Target, an antitoxin VbhA domain-containing protein from an unclassified Bosea: MDAMPFSSLSDPIEIARAQAALDQAWSEIERLGVTFHGAPEGERARAAQIVAGLMSQSVSDEELVRRVVTRFIDLRG

Starting nanobody, numbered sequentially along the chain: QVQLVESGGGLVQVGGSLRLSCVVSGSISDNYVAGWYRQAPGKRREMVADIMASGSTFYAGSVKGRFTISRDNAKKTSYLQMNNVKPEDTGVYYCRLIKNSGYWGQGTQVTVSS

A model of the two together, with the target as the first chain:
């Protein structure tokens, strides 16, 4: 079984929201052309953990995407 | 090395308009996030607007509908058009650039007078 990127979430609606945010944020991250330190699937899993950590915050779907992109870069180093 | 230089700050009357510019110097490709943040005295620096490499724009709720972020990649410049300004828009405005790491400008003061 592959890793379950949103195992900390139990609500199917919130899982779908998290997955949509990850898909959008990952597309933006890929456009940046950053050098990944590990395999792309591991870096995507790291982005998913950032999404999961933000799901408890009361922010819009739009702001969630923005925060995932910016934190992904901030936490690379 | 990458440097960011803001310009366009100053005094503006309530209800007026102001345009901030951020010129990126140095060798860098156009695939970066450009953003504007602001800090009022005694407050944390807060996001105002971001424009992604895709062109997607994001705004703080307090400025949505009044401010517009844009970019001109040929000029290596991002812009923040501030319309219908309010006293709460007063602060130091910083441009930001995100790619492999984050870069900040030195800041430009915007003061909204009544």
């Amino acid at each position: 079984m592959d890793a379950m990127p949103f195992s900390s979430l139990s609500d199917p609606i919130e899982i779908a929201r998290a997955q949509a945010a990850l898909d959008q944020a990952w597309s933006e991250i890929e456009r940046l052309g950053v050098t990944f330190h590990g395999a792309p699937e591991g870096e995507r899993a790291r982005a998913a953990q950032i999404v999961a950590g933000l799901m408890s915050q009361s922010v819009s779907d739009e702001e969630l995407v923005r925060r995932v992109v910016t934190r992904f870069i901030d936490l690379r180093g | 090395q990458v440097q960011l230089v803001e310009s366009g700050g100053g005094l503006v009357q309530v209800g007026g308009s102001l345009r901030l510019s951020c010129v990126v110097s140095g060798s860098i490709s156009d695939n970066y996030v450009a953003g504007w943040y602001r800090q009022a005295p005694g407050k944390r620096r807060e996001m105002v607007a971001d424009i992604m490499a895709s062109g997607s724009t994001f705004y703080a709720g307090s400025v949505k509908g009044r401010f517009t972020i844009s970019r001109d990649n040929a000029k290596k410049t991002s812009y923040l058009q501030m319309n219908n300004v309010k006293p709460e828009d007063t602060g130091v405005y910083y441009c930001r650039l995100i790619k492999n790491s984050g870069y900040w400008g030195q800041g430009t003061q915007v003061t909204v007078s009544s």

Every structure and change in binding described here is a computed prediction, not a measurement.

## Mutant 1

How do serine 54 to asparagine and phenylalanine 58 to tryptophan in the binder affect the bound state?

Result: It is predicted to be greatly destabilised. In the starting design, our template, CDR2's Ser54 hydrogen-bonds to target Glu28, and its Phe58 rests against target Glu62, Val65 and Arg66. The mutant cannot be placed reliably, so its contacts are unknown.

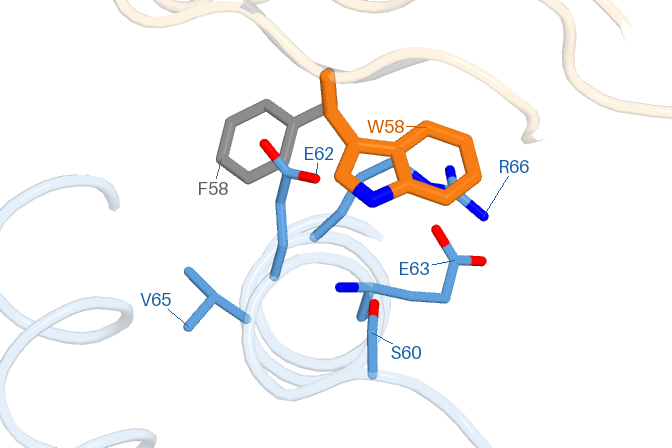
Phenylalanine 58 (old, gray) to tryptophan (new, orange), overlaid on the template's pose near target Glu62, Val65 and Arg66 (blue). In every panel, a dashed line is a polar contact in that particular model; the description keeps to bonds found in a majority of the models.

## Mutant 2

Is the mutant with phenylalanine 58 to leucine and serine 101 to isoleucine a stronger binder?

Result: No, it is predicted to be far weaker. Leucine removes the ring lying against the target helix, while isoleucine enlarges a CDR3 residue that only grazes target Ile73. No dependable complex emerges, and neither change can be blamed alone.

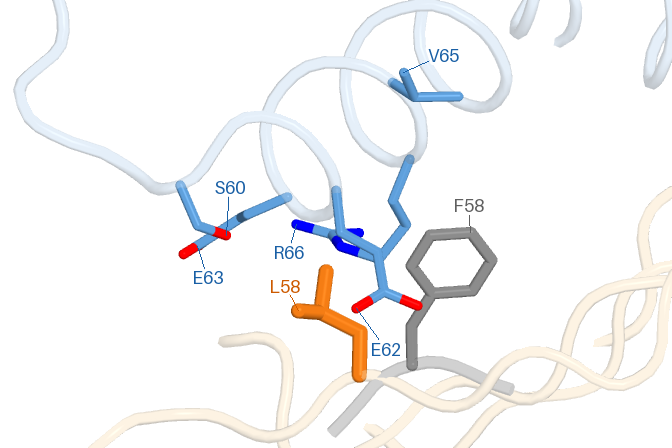
Phenylalanine 58 to leucine beside target Glu62, Val65 and Arg66.

## Mutant 3

Say we engineer serine 54 to asparagine alone. Gain, loss, or no real change in binding?

Result: A large predicted loss, with no clear binding position. The binder's small serine hydrogen-bonds to target Glu28 while fitting against target Arg31. Asparagine can also donate hydrogen bonds, but its larger amide probably suits this spot poorly.

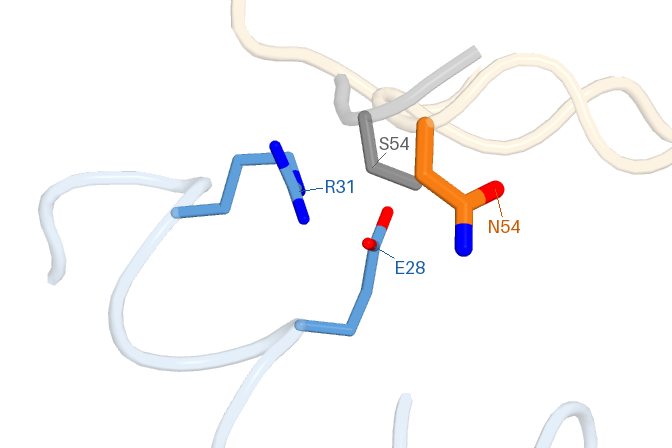
Serine 54 to asparagine beside target Glu28 and Arg31.

## Mutant 4

Is the effect on affinity of aspartate 50 to glutamine plus phenylalanine 58 to glutamine positive, negative, or null?

Result: Strongly negative, as modelled. Both original residues lie against target Arg66, the aspartate forming a salt bridge. Removing the charge and the ring plausibly leaves that arginine poorly held, though the mutant's contacts are unresolved.

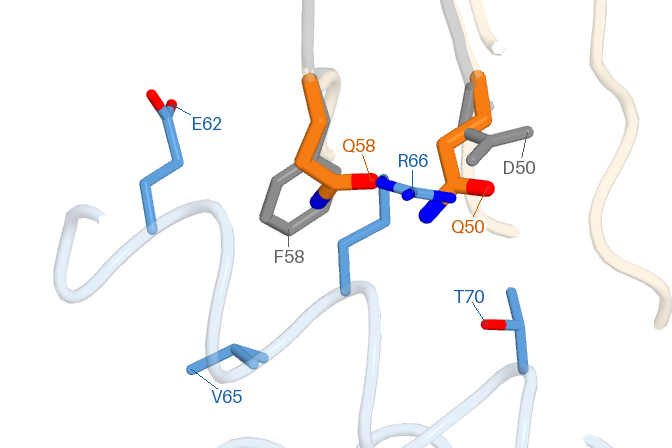
Aspartate 50 and phenylalanine 58 to glutamine, overlaid on the template's pose near target Glu62, Val65 and Arg66.

## Mutant 5

How would you characterise the impact of methionine 52 to glutamate on the bound state?

Result: The modelled bound state is severely destabilised, with no trustworthy arrangement. Binder Met52 nestles among target Glu28, Arg66 and Val69. Glutamate could attract the arginine, but burying a charge beside a valine and another acid probably costs more.

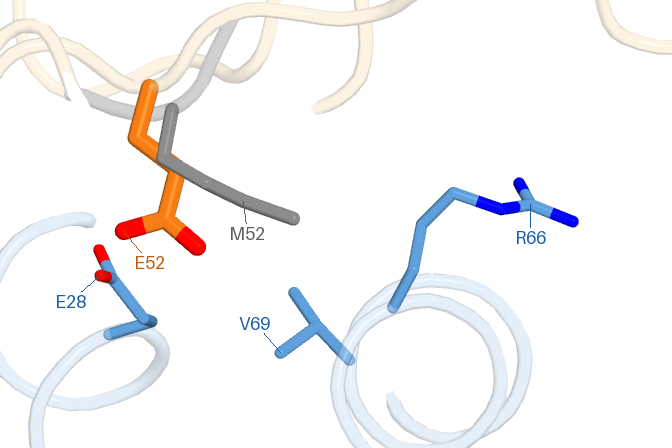
Methionine 52 to glutamate, overlaid on the template's pose among target Glu28, Arg66 and Val69.

## Mutant 6

Do tyrosine 32 to phenylalanine and phenylalanine 58 to tyrosine make a stronger binder?

Result: No, it is predicted to bind about as well, and the template stays. Either ring at binder position 32 only brushes target Leu32, and the new tyrosine keeps the contacts with target Glu62, Val65 and Arg66. Neither hydroxyl seems to matter much.

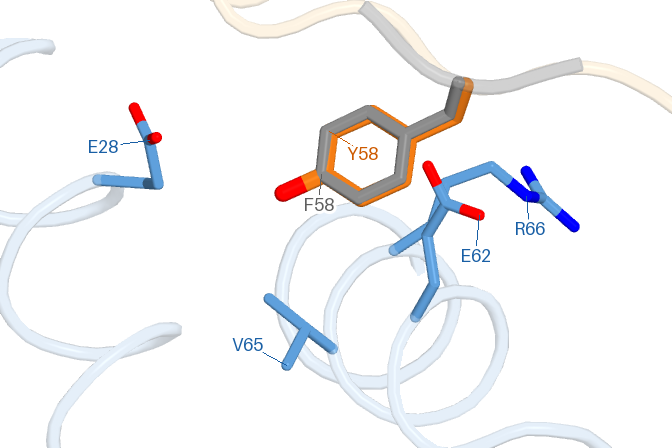
Phenylalanine 58 to tyrosine beside target Glu62, Val65 and Arg66.

## Mutant 7

Say we introduce methionine 52 to leucine and isoleucine 98 to serine. Gain, loss, or no real change?

Result: A large loss in predicted binding, with no reliable placement. Branched leucine may fit poorly where flexible methionine meets target Val69. Serine also gives up the hydrophobic bulk that covers target Thr70 and Ile73. Either change could be responsible.

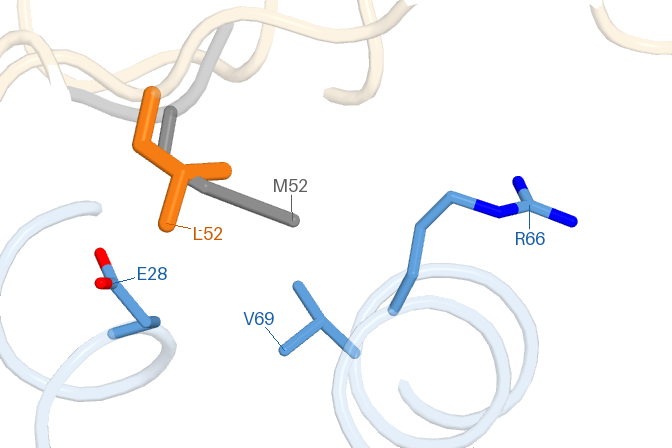
Methionine 52 to leucine, overlaid on the template's pose among target Glu28, Arg66 and Val69.

## Mutant 8

Is the effect of aspartate 50 to glutamate with serine 54 to glycine positive, negative, or null?

Result: Sharply negative for predicted affinity. Glutamate keeps the charge, but its extra carbon may misalign the salt bridge to target Arg66. Glycine lacks the hydroxyl that bonds to target Glu28. The complex is too uncertain to confirm either explanation.

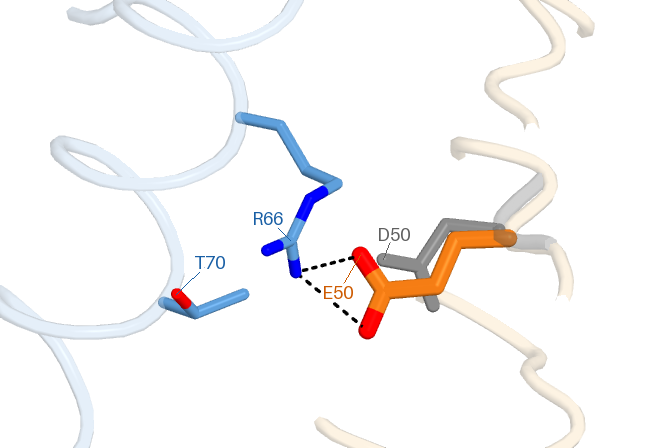
Aspartate 50 to glutamate beside target Arg66 and Thr70.

## Mutant 9

What do asparagine 31 to serine and arginine 96 to aspartate do to the bound state?

Result: They greatly destabilise it in the prediction, leaving no settled pose. In the template, binder Asn31 hydrogen-bonds to the backbone of target Arg31 and Leu32, and binder Arg96 forms a salt bridge with target Asp74. Serine may fall short of that backbone, and aspartate could turn attraction into repulsion.

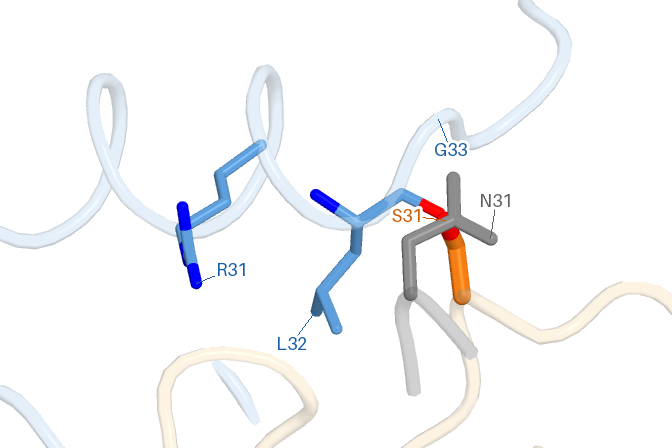
Asparagine 31 to serine beside target Arg31, Leu32 and Gly33.

## Mutant 10

Is the binder stronger with asparagine 31 to tryptophan and methionine 52 to asparagine?

Result: No, it is expected to be much weaker. Bulky tryptophan may disrupt the hydrogen bonds to the target backbone, while asparagine offers target Val69 a shorter, polar neighbour. The new contacts cannot be established.

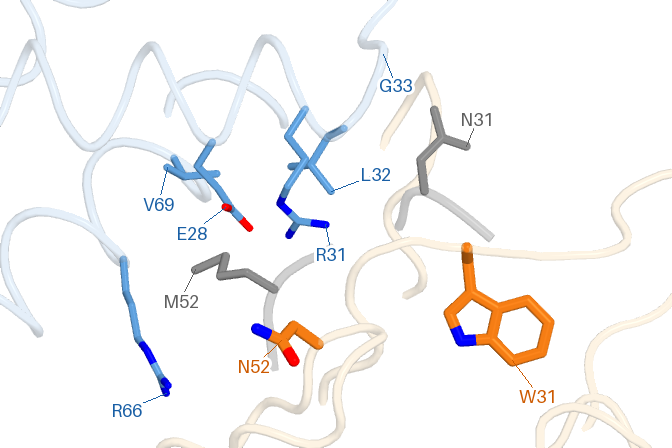
Asparagine 31 to tryptophan and methionine 52 to asparagine near target Glu28, Arg31, Leu32, Arg66 and Val69.

## Mutant 11

Say we engineer serine 101 to arginine into the binder. Gain, loss, or no real change?

Result: A gain in predicted binding, and this mutant becomes the template. Arginine, like serine, only skims target Ile73, and binder Val33 loses its close contact with target Leu32. The contacts do not explain the improvement.

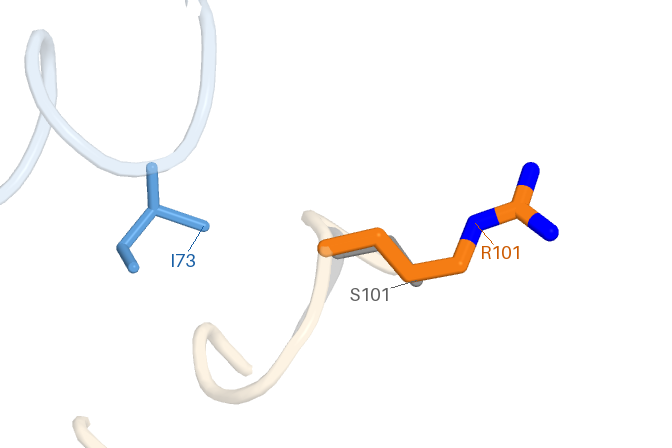
Serine 101 to arginine beside target Ile73.

## Mutant 12

Is the effect of valine 33 to methionine plus serine 54 to aspartate positive, negative, or null?

Result: Strongly negative for computed affinity. Binder Asp54 still touches target Arg31, but replaces serine's hydrogen bond to target Glu28 with a nearby negative charge, probably repulsive. Binder Met33 reaches target Arg66, whereas valine only grazes target Leu32 and Val69, and binder Met52 loses that arginine. New contacts from binder Ala53 to target Glu28 and Arg31 evidently do not compensate.

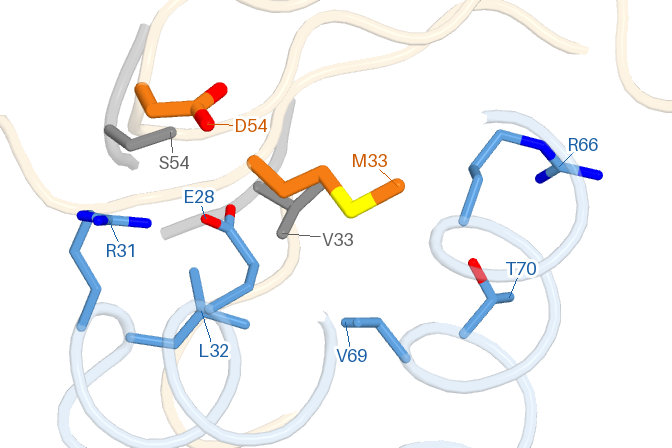
Valine 33 to methionine and serine 54 to aspartate near target Glu28, Arg31, Leu32 and Arg66.

## Mutant 13

How do threonine 57 to leucine and isoleucine 98 to leucine affect the bound state?

Result: The modelled bound state is stabilised, and both changes enter the template. Binder Leu98 keeps target Thr70 and Ile73 and adds Val69, although binder Asn31 stops packing against target Leu32. Binder position 57 has no persistent contact before or after. A better hydrophobic fit at 98 is therefore plausible, but is not tested alone.

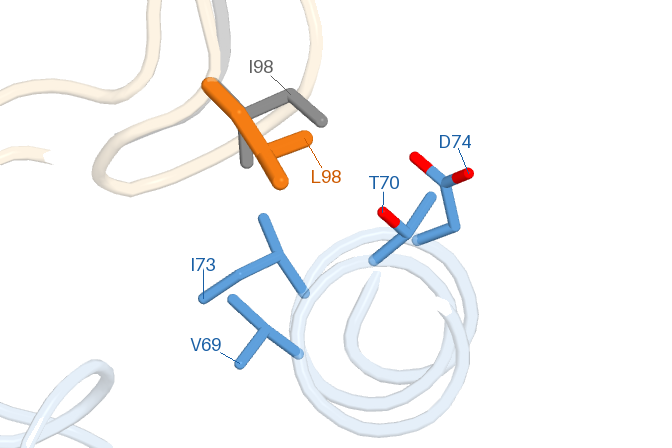
Isoleucine 98 to leucine beside target Val69, Thr70 and Ile73.

## Mutant 14

Do serine 54 to arginine and arginine 96 to lysine give a stronger binder?

Result: No, it is predicted to be far weaker, with no credible pose. Arginine at binder position 54 could pair with target Glu28, but may crowd and repel target Arg31. Lysine retains a positive charge for target Asp74 but has less reach. Their effects cannot be separated.

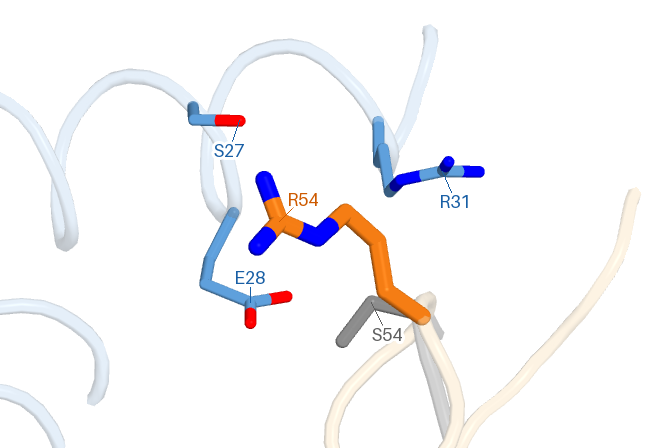
Serine 54 to arginine, overlaid on the template's pose near target Ser27, Glu28 and Arg31.

## Mutant 15

Say we introduce serine 29 to aspartate and glycine 102 to serine. Gain, loss, or no real change?

Result: A predicted gain, and the template takes both. Binder Ser102 hydrogen-bonds to target Asp74, which glycine hardly touches, while position 29 remains without a lasting contact. Binder Arg96 loses its salt bridge to that aspartate and sits near the like-charged target Arg66. Binder Asn31 trades its bonds to the target backbone for packing against target Leu32. The new hydrogen bond may help, but these mixed shifts do not fully explain the gain.

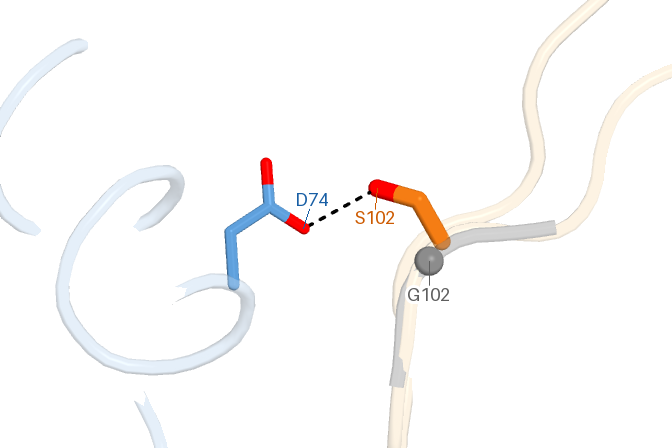
Glycine 102 to serine beside target Asp74.

## Mutant 16

Is the effect of asparagine 31 to tyrosine with lysine 99 to tyrosine positive, negative, or null?

Result: Strongly negative for predicted affinity. Binder Tyr31 keeps target Leu32, adds Arg31 and hydrogen-bonds to Glu28. Binder Tyr99 rests on target Gly33, giving up lysine's hydrogen bond to the target Leu32 backbone. Binder Ser54 also loses target Arg31. These losses may outweigh the additions, which include binder Met52 meeting target Val69.

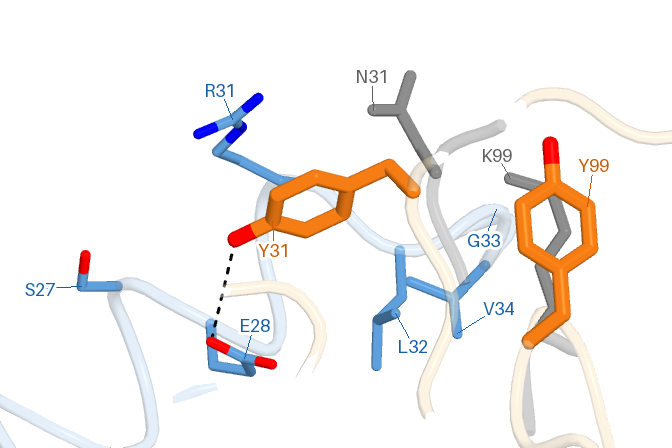
Asparagine 31 and lysine 99 to tyrosine near target Glu28, Arg31, Leu32 and Gly33.

## Mutant 17

How would you characterise the impact of asparagine 31 to tyrosine and phenylalanine 58 to valine on the bound state?

Result: It is predicted to be stabilised, and both changes are kept. Binder Tyr31 only brushes target Arg31 and Leu32, while the smaller Val58 preserves phenylalanine's contacts with target Glu62 and Arg66. Binder Met52 gains target Val69, and the backbones of binder Ala53 and Ser54 now hydrogen-bond to target Glu28. CDR2 may sit more snugly, though neither change earns sole credit. Tyrosine's acceptance here hints that losing binder Lys99 hurts the previous mutant.

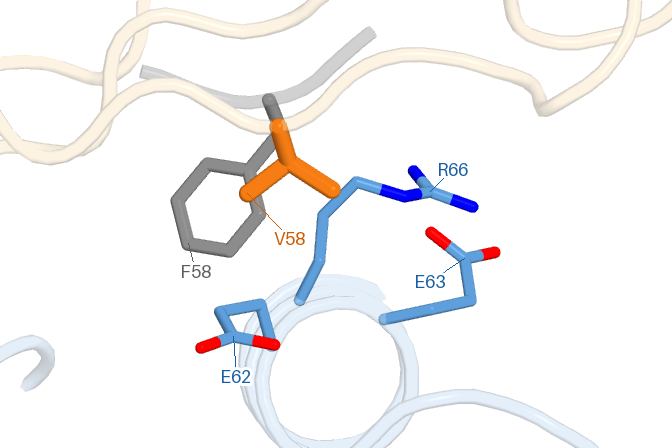
Phenylalanine 58 to valine beside target Glu62, Glu63 and Arg66.

## What the predictions favour

Mutant 17 is the best design overall, predicted to bind far better than the start. It carries the new residues Asp29, Tyr31, Leu57, Val58, Leu98, Arg101 and Ser102.

Final sequence: QVQLVESGGGLVQVGGSLRLSCVVSGSIDDYYVAGWYRQAPGKRREMVADIMASGSLVYAGSVKGRFTISRDNAKKTSYLQMNNVKPEDTGVYYCRLLKNRSYWGQGTQVTVSS

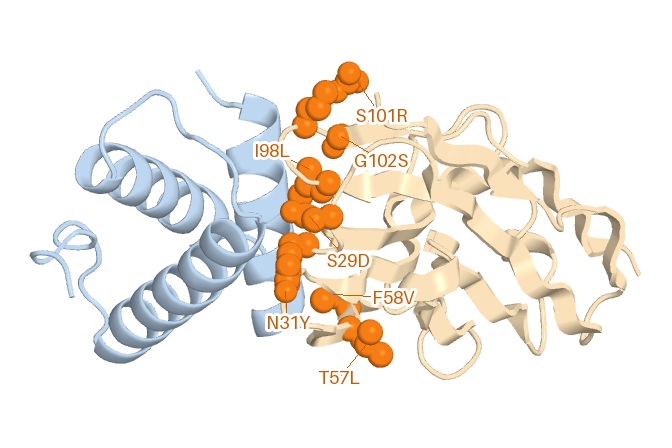
The final complex, with the target pale blue, the binder pale orange and side chains that differ from the start as orange spheres.

The predictions favour a CDR2 with a short acid, Asp50, paired with target Arg66; a flexible hydrophobe, Met52, against target Val69; and a small hydroxyl, Ser54, bonded to target Glu28. The binder's framework Tyr37 and Met47 also hold that arginine. At binder position 58, phenylalanine, tyrosine and valine all appear compatible, yet mutants containing leucine, tryptophan or glutamine fare badly alongside other changes, so no simple size rule follows.

In CDR3, they favour hydrophobic Leu98 against target Val69, Thr70 and Ile73, and two hydrogen-bond donors: binder Lys99 for the target Leu32 backbone and binder Ser102 for target Asp74. Binder Arg101 helps for reasons the contacts leave unclear.

The clearest things to avoid in the binder are glutamate at 52 and asparagine at 54, each very damaging to predicted binding alone. Every other mutant altering position 50, 52 or 54 also fares far worse, even with conservative replacements, though always with two changes at once.